# Shaping a helical minibinder against the SRCR domain of transmembrane protease serine 3

The target was the SRCR domain of human transmembrane protease serine 3: RVGGQNAVLQVFTAASWKTMCSDDWKGHYANVACAQLGFPSYVSSDNLRVSSLEGQFREEFVSIDHLLPDDKVTALHHSVYVREGCASGHVVTLQCT

The starting design was an 88-residue minibinder: DVFEELRREVDRAESPEEMERLGRLLRDEYRRRIQNNIRIFREDLARATGPEEAEERRGDRRAIAIRQELKERLQAVIERYARKRAAQ

Here is the predicted structure of the unmutated complex.
């Protein structure tokens, strides 16, 4: 899902919504996210500093694990790992369609 | 493929510093990530007990099976690393 004033991307895994770190993020994963939301593709995907986030988006994080080939990833929540923070210091924003 | 890239990095490593970095990358990052994800998905299965959660459970079981396969592939790279380490 996307939420907040800046359309912050979140993924539901391990019983809660977690914020997507921008670490190793690519346009392919933006398309997968938008397809899961019911849109044909993404329009834009940008980085937002963690320090700029509303508190609810700074609690828990995930990153793409890159363990499967990109074309085999069809659901983001099965291809992420949970982390305590983003090494990039940034999270993903997403605009679909 | 990340495992082929990791294997190639193991094969290319020439210095003790590169070998030490690769050892940490394989054991402390990739192996830990896979093990933690398996634990998380198993915990999700234990919590998702109602009939309305059946699709979530199927997804978690599939994700665990994939991670167990990836764990085996990572172990092969770790064994290749260990053999090279021992030859030095």

Let us look first at the site on the target. T13, V80 and Y81 lay in strands, K72, H77 and H78 in helices, and A14, A15, D65, H66, L67, L68 and T74 in loops. It was a mixed surface, with leucines and histidines close to an acidic side chain.

Every structure and outcome we will discuss was computed, and none was measured. Each variant was made from the running best and compared with it. At first that was the starting design, which could not be placed reliably on the target, so its residues had no contacts we could name.

## 1. R33N and N37K

We begin in binder helix 2, where arginine 33 became asparagine and asparagine 37 became lysine. Predicted affinity was lower. The pair in effect moved a positive charge one turn along the helix, and no dependable binding mode emerged to explain the result.

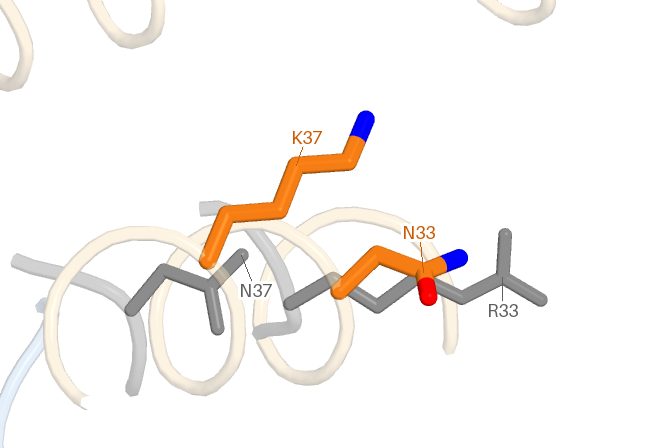
R33N and N37K, with the old binder laid onto the new pose, old side chains gray and new ones orange; target residues, blue in close-ups, are too distant to appear here. Throughout, dashed lines are the polar contacts of just the one model drawn; the discussion ignores those that don't recur across predictions.

## 2. N37Y and D44E

In the same helix, N37 became an aromatic tyrosine and D44 a slightly longer acid. This variant had lower predicted affinity than the start. Its placement was uncertain, and the effects of the two mutations could not be separated.

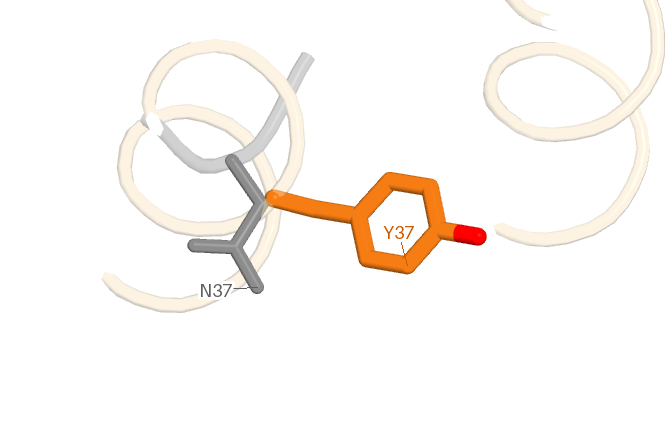
N37Y, with the old binder overlaid on the new pose and no target residue in range.

## 3. D44K

Here a single mutation reversed the charge at binder position 44. Predicted affinity came out lower, and there were no trustworthy contacts to say why.

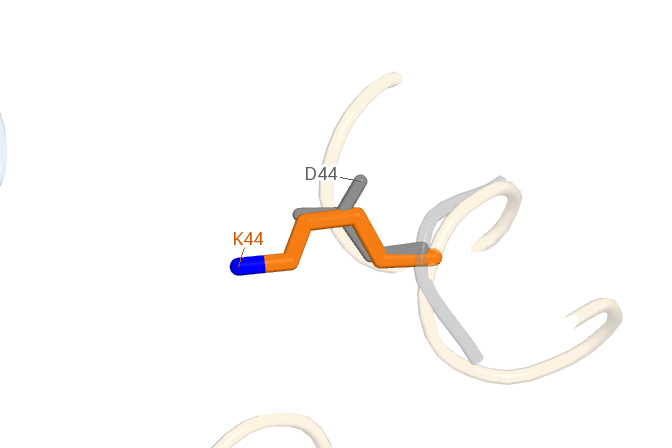
D44K, with the old binder superposed on the new pose and no target residue nearby.

## 4. A63I

Moving to binder helix 3, the small A63 became a branched isoleucine. The result was lower predicted affinity, with the docking unresolved. Isoleucine suits helices less well than alanine and needs more room, either of which might have mattered.

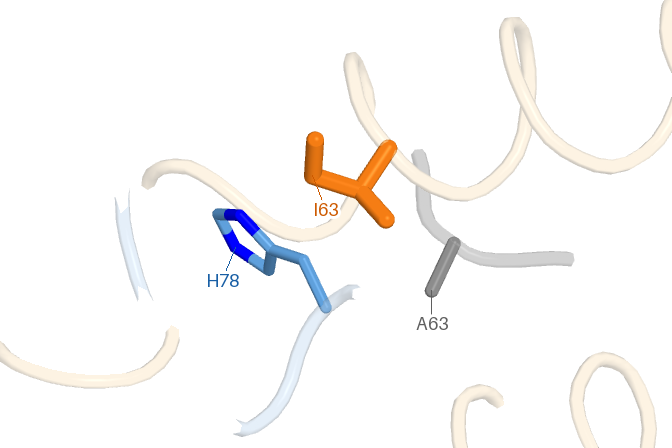
A63I, shown with target H78.

## 5. F3Y and L70K

Binder F3 in helix 1 gained a hydroxyl, while L70 in helix 3 became a charged lysine. Predicted affinity was lower, and the binder found no clear seat. Making hydrophobic positions more polar may have cost useful packing surface.

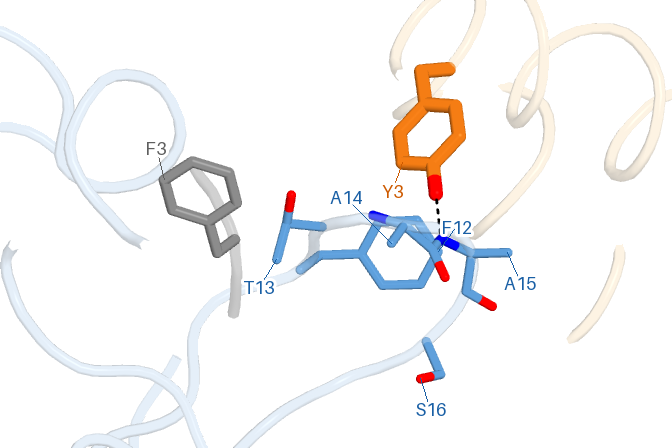
F3Y with target F12, T13, A14, A15 and S16, the old binder laid onto the new pose.

## 6. R33M and R67K

Two binder arginines changed together, R33 in helix 2 to neutral methionine and R67 in helix 3 to lysine, which kept the charge. Against the start, predicted affinity was lower. The modelled complex was too uncertain to implicate either mutation.

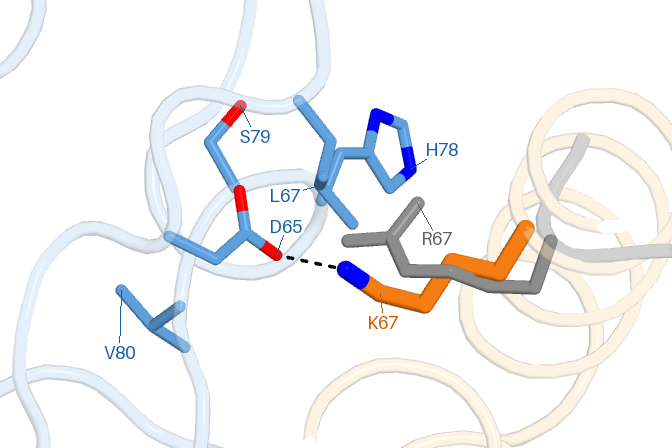
R67K, shown with target D65, L67, H78, S79 and V80.

## 7. F41H and L70I

Binder F41 in helix 2 became a smaller, more polar histidine, and L70 became its isomer, isoleucine. Together they gave lower predicted affinity. With no settled interface, the cause remained open.

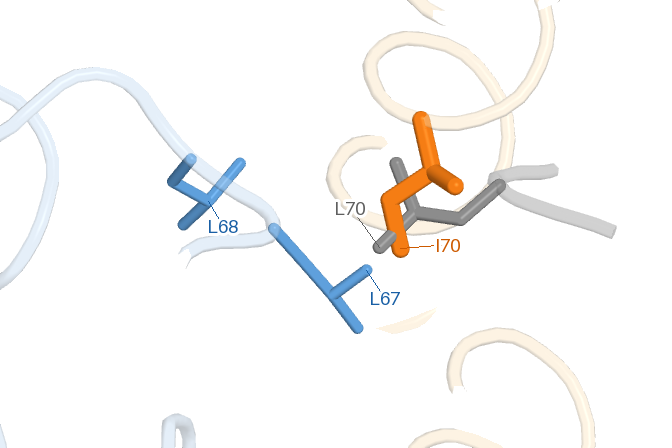
L70I, shown with target L67 and L68.

## 8. D44L and L70G

This variant put leucine in place of the binder's acidic D44 and removed the side chain of L70. Its predicted affinity was lower and its position on the target undefined. Glycine tends to destabilize helices, which could have contributed.

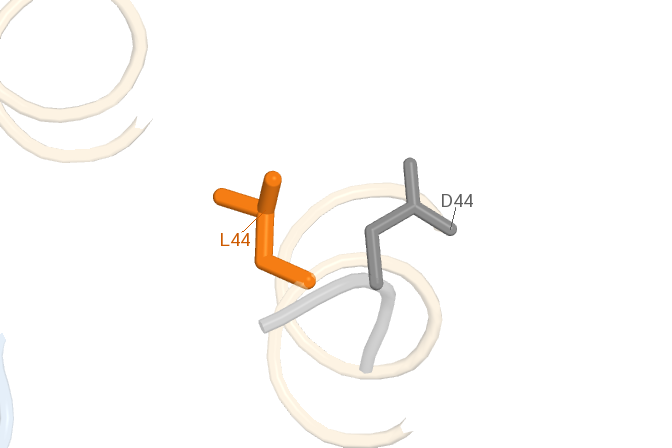
D44L, with the old binder overlaid on the new pose and no target residue close by.

## 9. R33N and L70A

Both mutations shortened binder side chains, R33 to asparagine and L70 to alanine. Lower predicted affinity followed, with no reliable contacts to account for it.

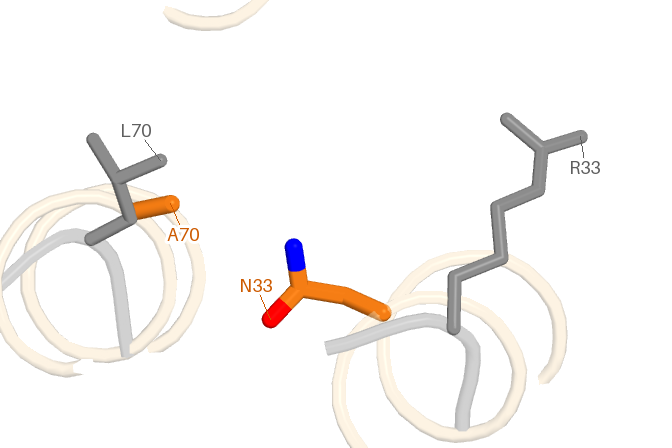
R33N and L70A, with the old binder laid onto the new pose and no target residue in range.

## 10. F3W and R33K

Binder F3 became the larger tryptophan, and R33 became lysine. Predicted affinity was lower than for the start. Conserving the aromatic character and the positive charge yielded no convincing complex to interpret.

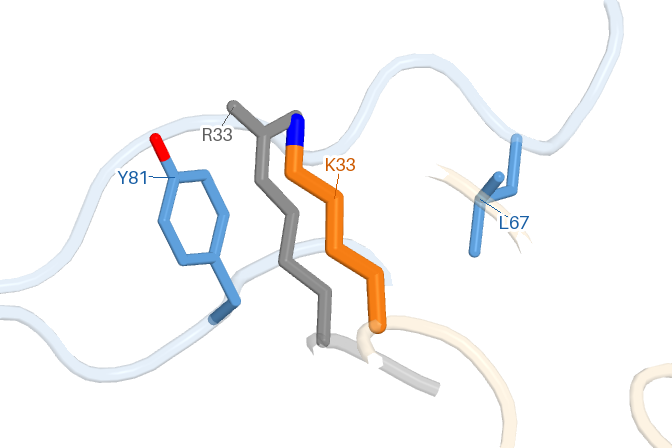
R33K, shown with target L67 and Y81.

## 11. I40Y and L70I

In binder helix 2, I40 became a bulkier tyrosine, accompanied by L70I in helix 3. The combination had lower predicted affinity and no firm placement. L70I had now appeared in two unfavorable pairs, but never alone, so its own effect was unknown.

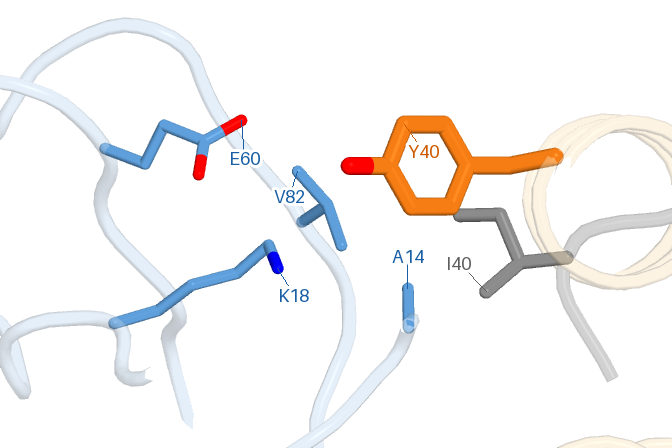
I40Y, shown with target A14, K18, E60 and V82.

## 12. I34M

Binder I34 in helix 2 traded its branched side chain for a flexible methionine. Predicted affinity was lower, for reasons the uncertain structure did not reveal. The starting design remained the running best.

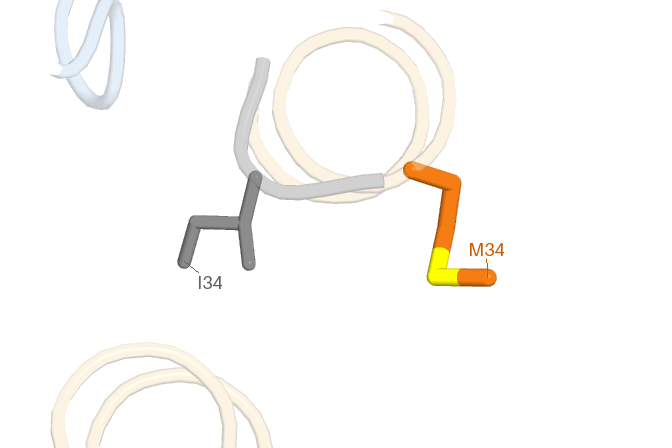
I34M, with the old binder superposed on the new pose and no target residue nearby.

## 13. R67Y

Binder R67 in helix 3, which had no assignable partner, became tyrosine. Predicted affinity was far higher, and this variant became the running best, carrying R67Y forward.

Now we had an interface to read. The tyrosine hydrogen-bonded to target D65 and to the backbone of target H78, and rested against target L68. You might have expected a positive charge to suit a spot near an aspartate, yet neither arginine nor lysine, the latter tried with R33M, had settled the binder. Tyrosine probably fitted because it offered both a ring for the leucine and a hydroxyl for the polar groups.

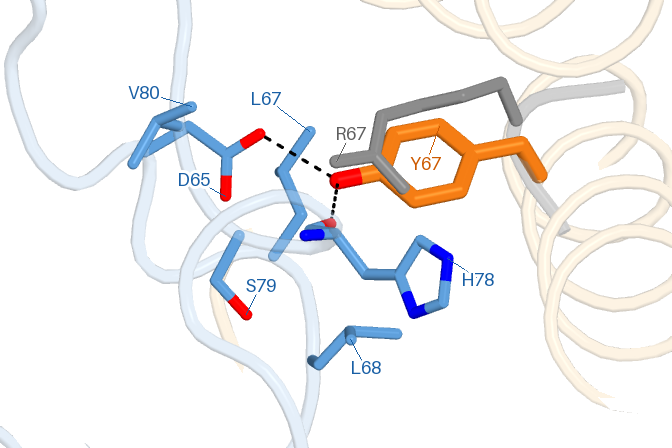
R67Y, shown with target D65, L67, L68, H78, S79 and V80.

## 14. F41M

Binder F41 in helix 2, which lay against target H78, became methionine. Predicted affinity was lower than for the running best. Methionine still touched H78, but elsewhere binder V2 lost its contact with target L67. A flexible, nonpolar chain may have matched the histidine less well than a ring did, while adding no polar bond in return.

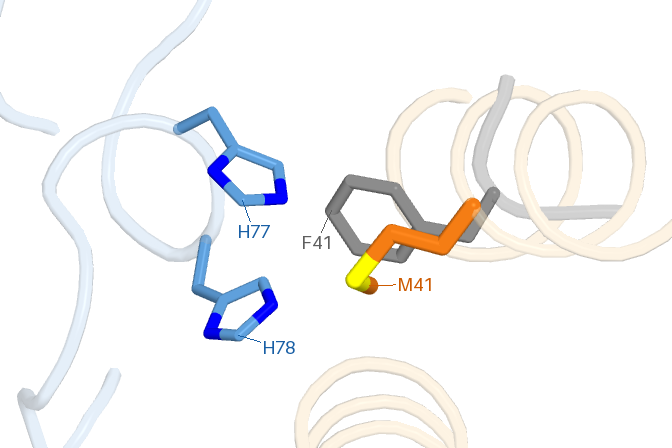
F41M, shown with target H77 and H78.

## 15. A63L and Y67M

In binder helix 3, A63 became leucine and Y67 became methionine. The alanine had sat against target H78, while the tyrosine had engaged target D65, L68 and the H78 backbone. Predicted affinity was far lower, and the defined binding mode disappeared. Methionine could not reproduce the tyrosine's hydroxyl bonds, and leucine may have crowded H78. Isoleucine at 63 had also been unfavorable, so we cannot blame Y67M alone.

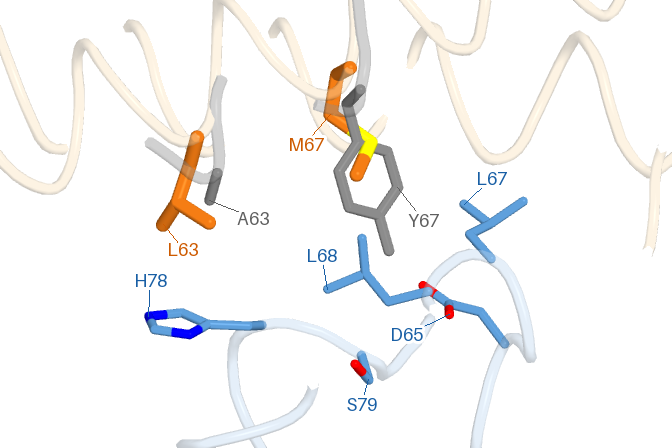
A63L and Y67M, shown with target D65, L67, L68, H78 and S79.

## 16. F41R and D44E

Back in binder helix 2, F41 became arginine and D44 became glutamate. The phenylalanine had leaned on target H78, whereas the aspartate had no consistent partner. The pair gave far higher predicted affinity, and both mutations joined R67Y in the running best.

R41 kept the contact with target H78 and added a hydrogen bond to target T13, while E44 bonded to the backbone of target A14. The interface also shifted elsewhere. Binder V2 moved from target L67 to H66, and binder Y30 gained packing and a hydrogen bond with that same histidine. Binder I66 let go of target L68, and binder Y67 lost its bond to the target H78 backbone.

Arginine plausibly supplied what methionine had lacked, a flat, hydrogen-bonding tip, and glutamate's extra carbon may have brought the backbone within reach. Neither mutation was tested alone, however, and D44E had earlier been part of an unfavorable pair with N37Y, so the credit belongs to the combination.

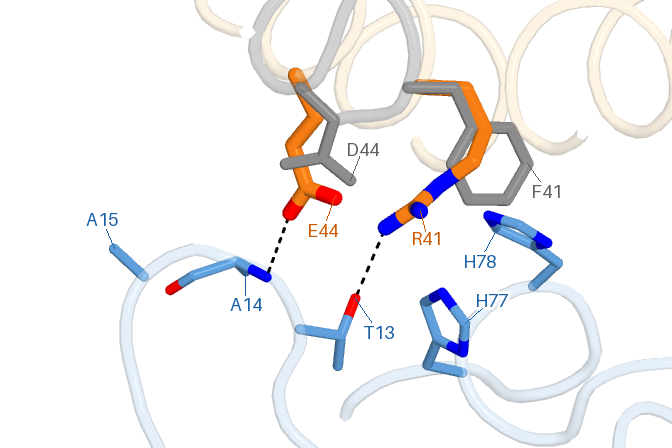
F41R and D44E, shown with target T13, A14, A15, H77 and H78.

## 17. N37R

Binder N37 in helix 2, which hydrogen-bonded to the backbone of target V80, became arginine. This single mutation left predicted affinity far lower, and the binder could no longer be placed with confidence. A short amide probably met that backbone at a spacing that a long, charged chain could not tolerate. The earlier lysine and tyrosine variants were consistent with this, although each carried a second mutation.

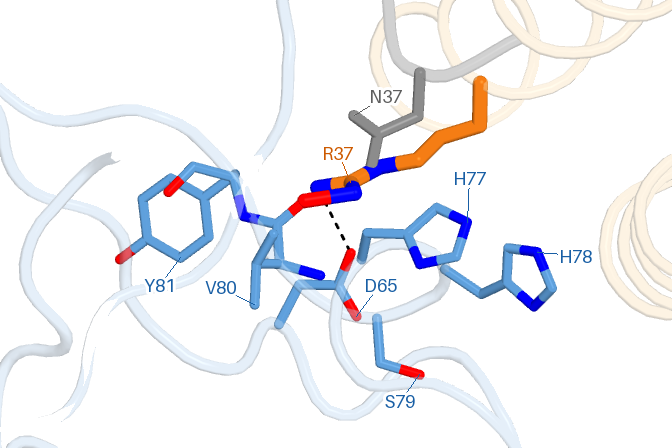
N37R, shown with target D65, H77, H78, S79, V80 and Y81.

## 18. Y30T and R33N

Two residues of binder helix 2 were shortened, Y30 to threonine and R33 to asparagine. Y30 had hydrogen-bonded to target H66 and nestled against H66 and L67. R33 had formed a salt bridge with target D65 and lain along target Y81. Predicted affinity was far lower, with no credible interface left. The shorter side chains likely could not reach those partners, and asparagine lacked the charge for a salt bridge, but each mutation's share was unclear.

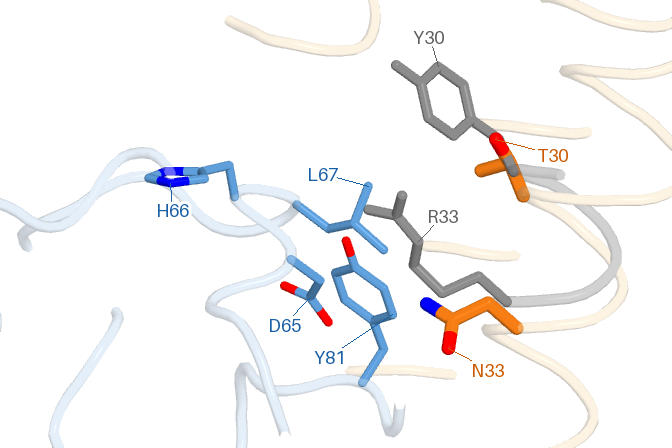
Y30T and R33N, shown with target D65, H66, L67 and Y81.

## 19. V2S and Y30S

Serine replaced binder V2 in helix 1 and Y30 in helix 2. Both had touched target H66, with Y30 also hydrogen-bonding to it and contacting target L67. The outcome was far lower predicted affinity and an unresolved complex. Serine, like threonine, kept a hydroxyl at position 30, which suggested that tyrosine's ring and reach mattered, though neither replacement was tested alone.

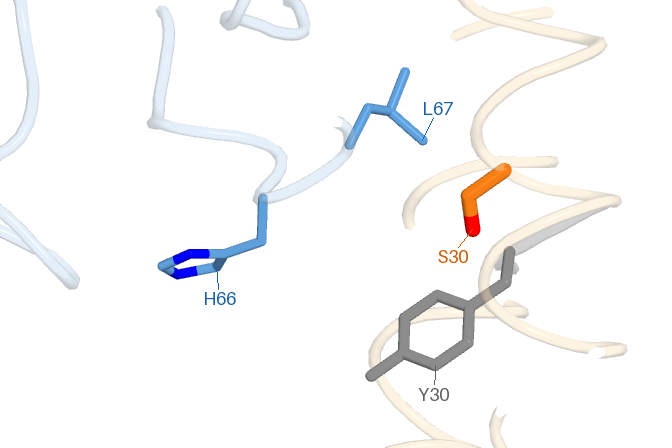
Y30S, shown with target H66 and L67.

## The final design and what the target wants

The best design overall was variant 16, with F41R, D44E and R67Y, a confidently modelled interface and far higher predicted affinity than the start: DVFEELRREVDRAESPEEMERLGRLLRDEYRRRIQNNIRIRREELARATGPEEAEERRGDRRAIAIYQELKERLQAVIERYARKRAAQ

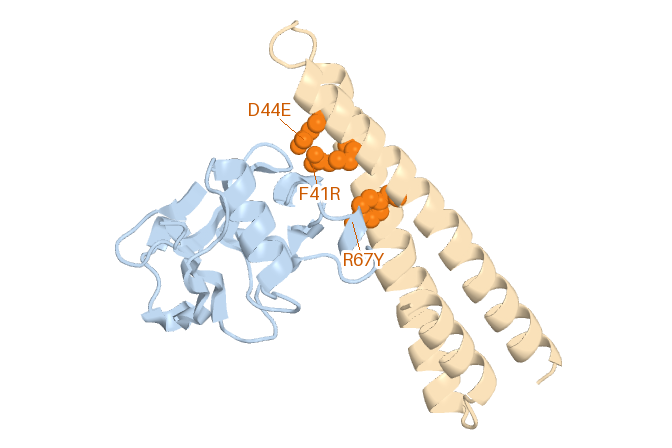
The whole final complex, with the target pale blue, the binder pale orange and the side chains that differ from the start as orange spheres.

So what should we take away? The predictions favored a tyrosine at binder position 67, spanning target D65 and L68, the clearest lesson because one mutation isolated it. Along binder helix 2, they favored a short amide at 37 for the target V80 backbone, and arginine at 41 paired with glutamate at 44 for target T13, H78 and the A14 backbone. Evidence from double mutations also supported tyrosine at binder position 30 against target H66 and L67, and arginine at 33 against target D65 and Y81.

Hydrophobic side chains filled in the modelled interface. Binder F3, I34 and L70 gathered around target L67, while binder V2, I40, A63 and I66 met target H66, A14, H78 and K72, respectively. Binder E56 hydrogen-bonded to target H77 and H78, and binder D60 to target H78, though neither acid was varied.

The predictions argued against enlarging binder positions 37 or 63, shortening 30 and 33, or putting methionine at 41 or 67, bearing in mind that several of those changes came only in pairs. Above all, they favored side chains that could pack against this mixed surface and hydrogen-bond to it at the same time.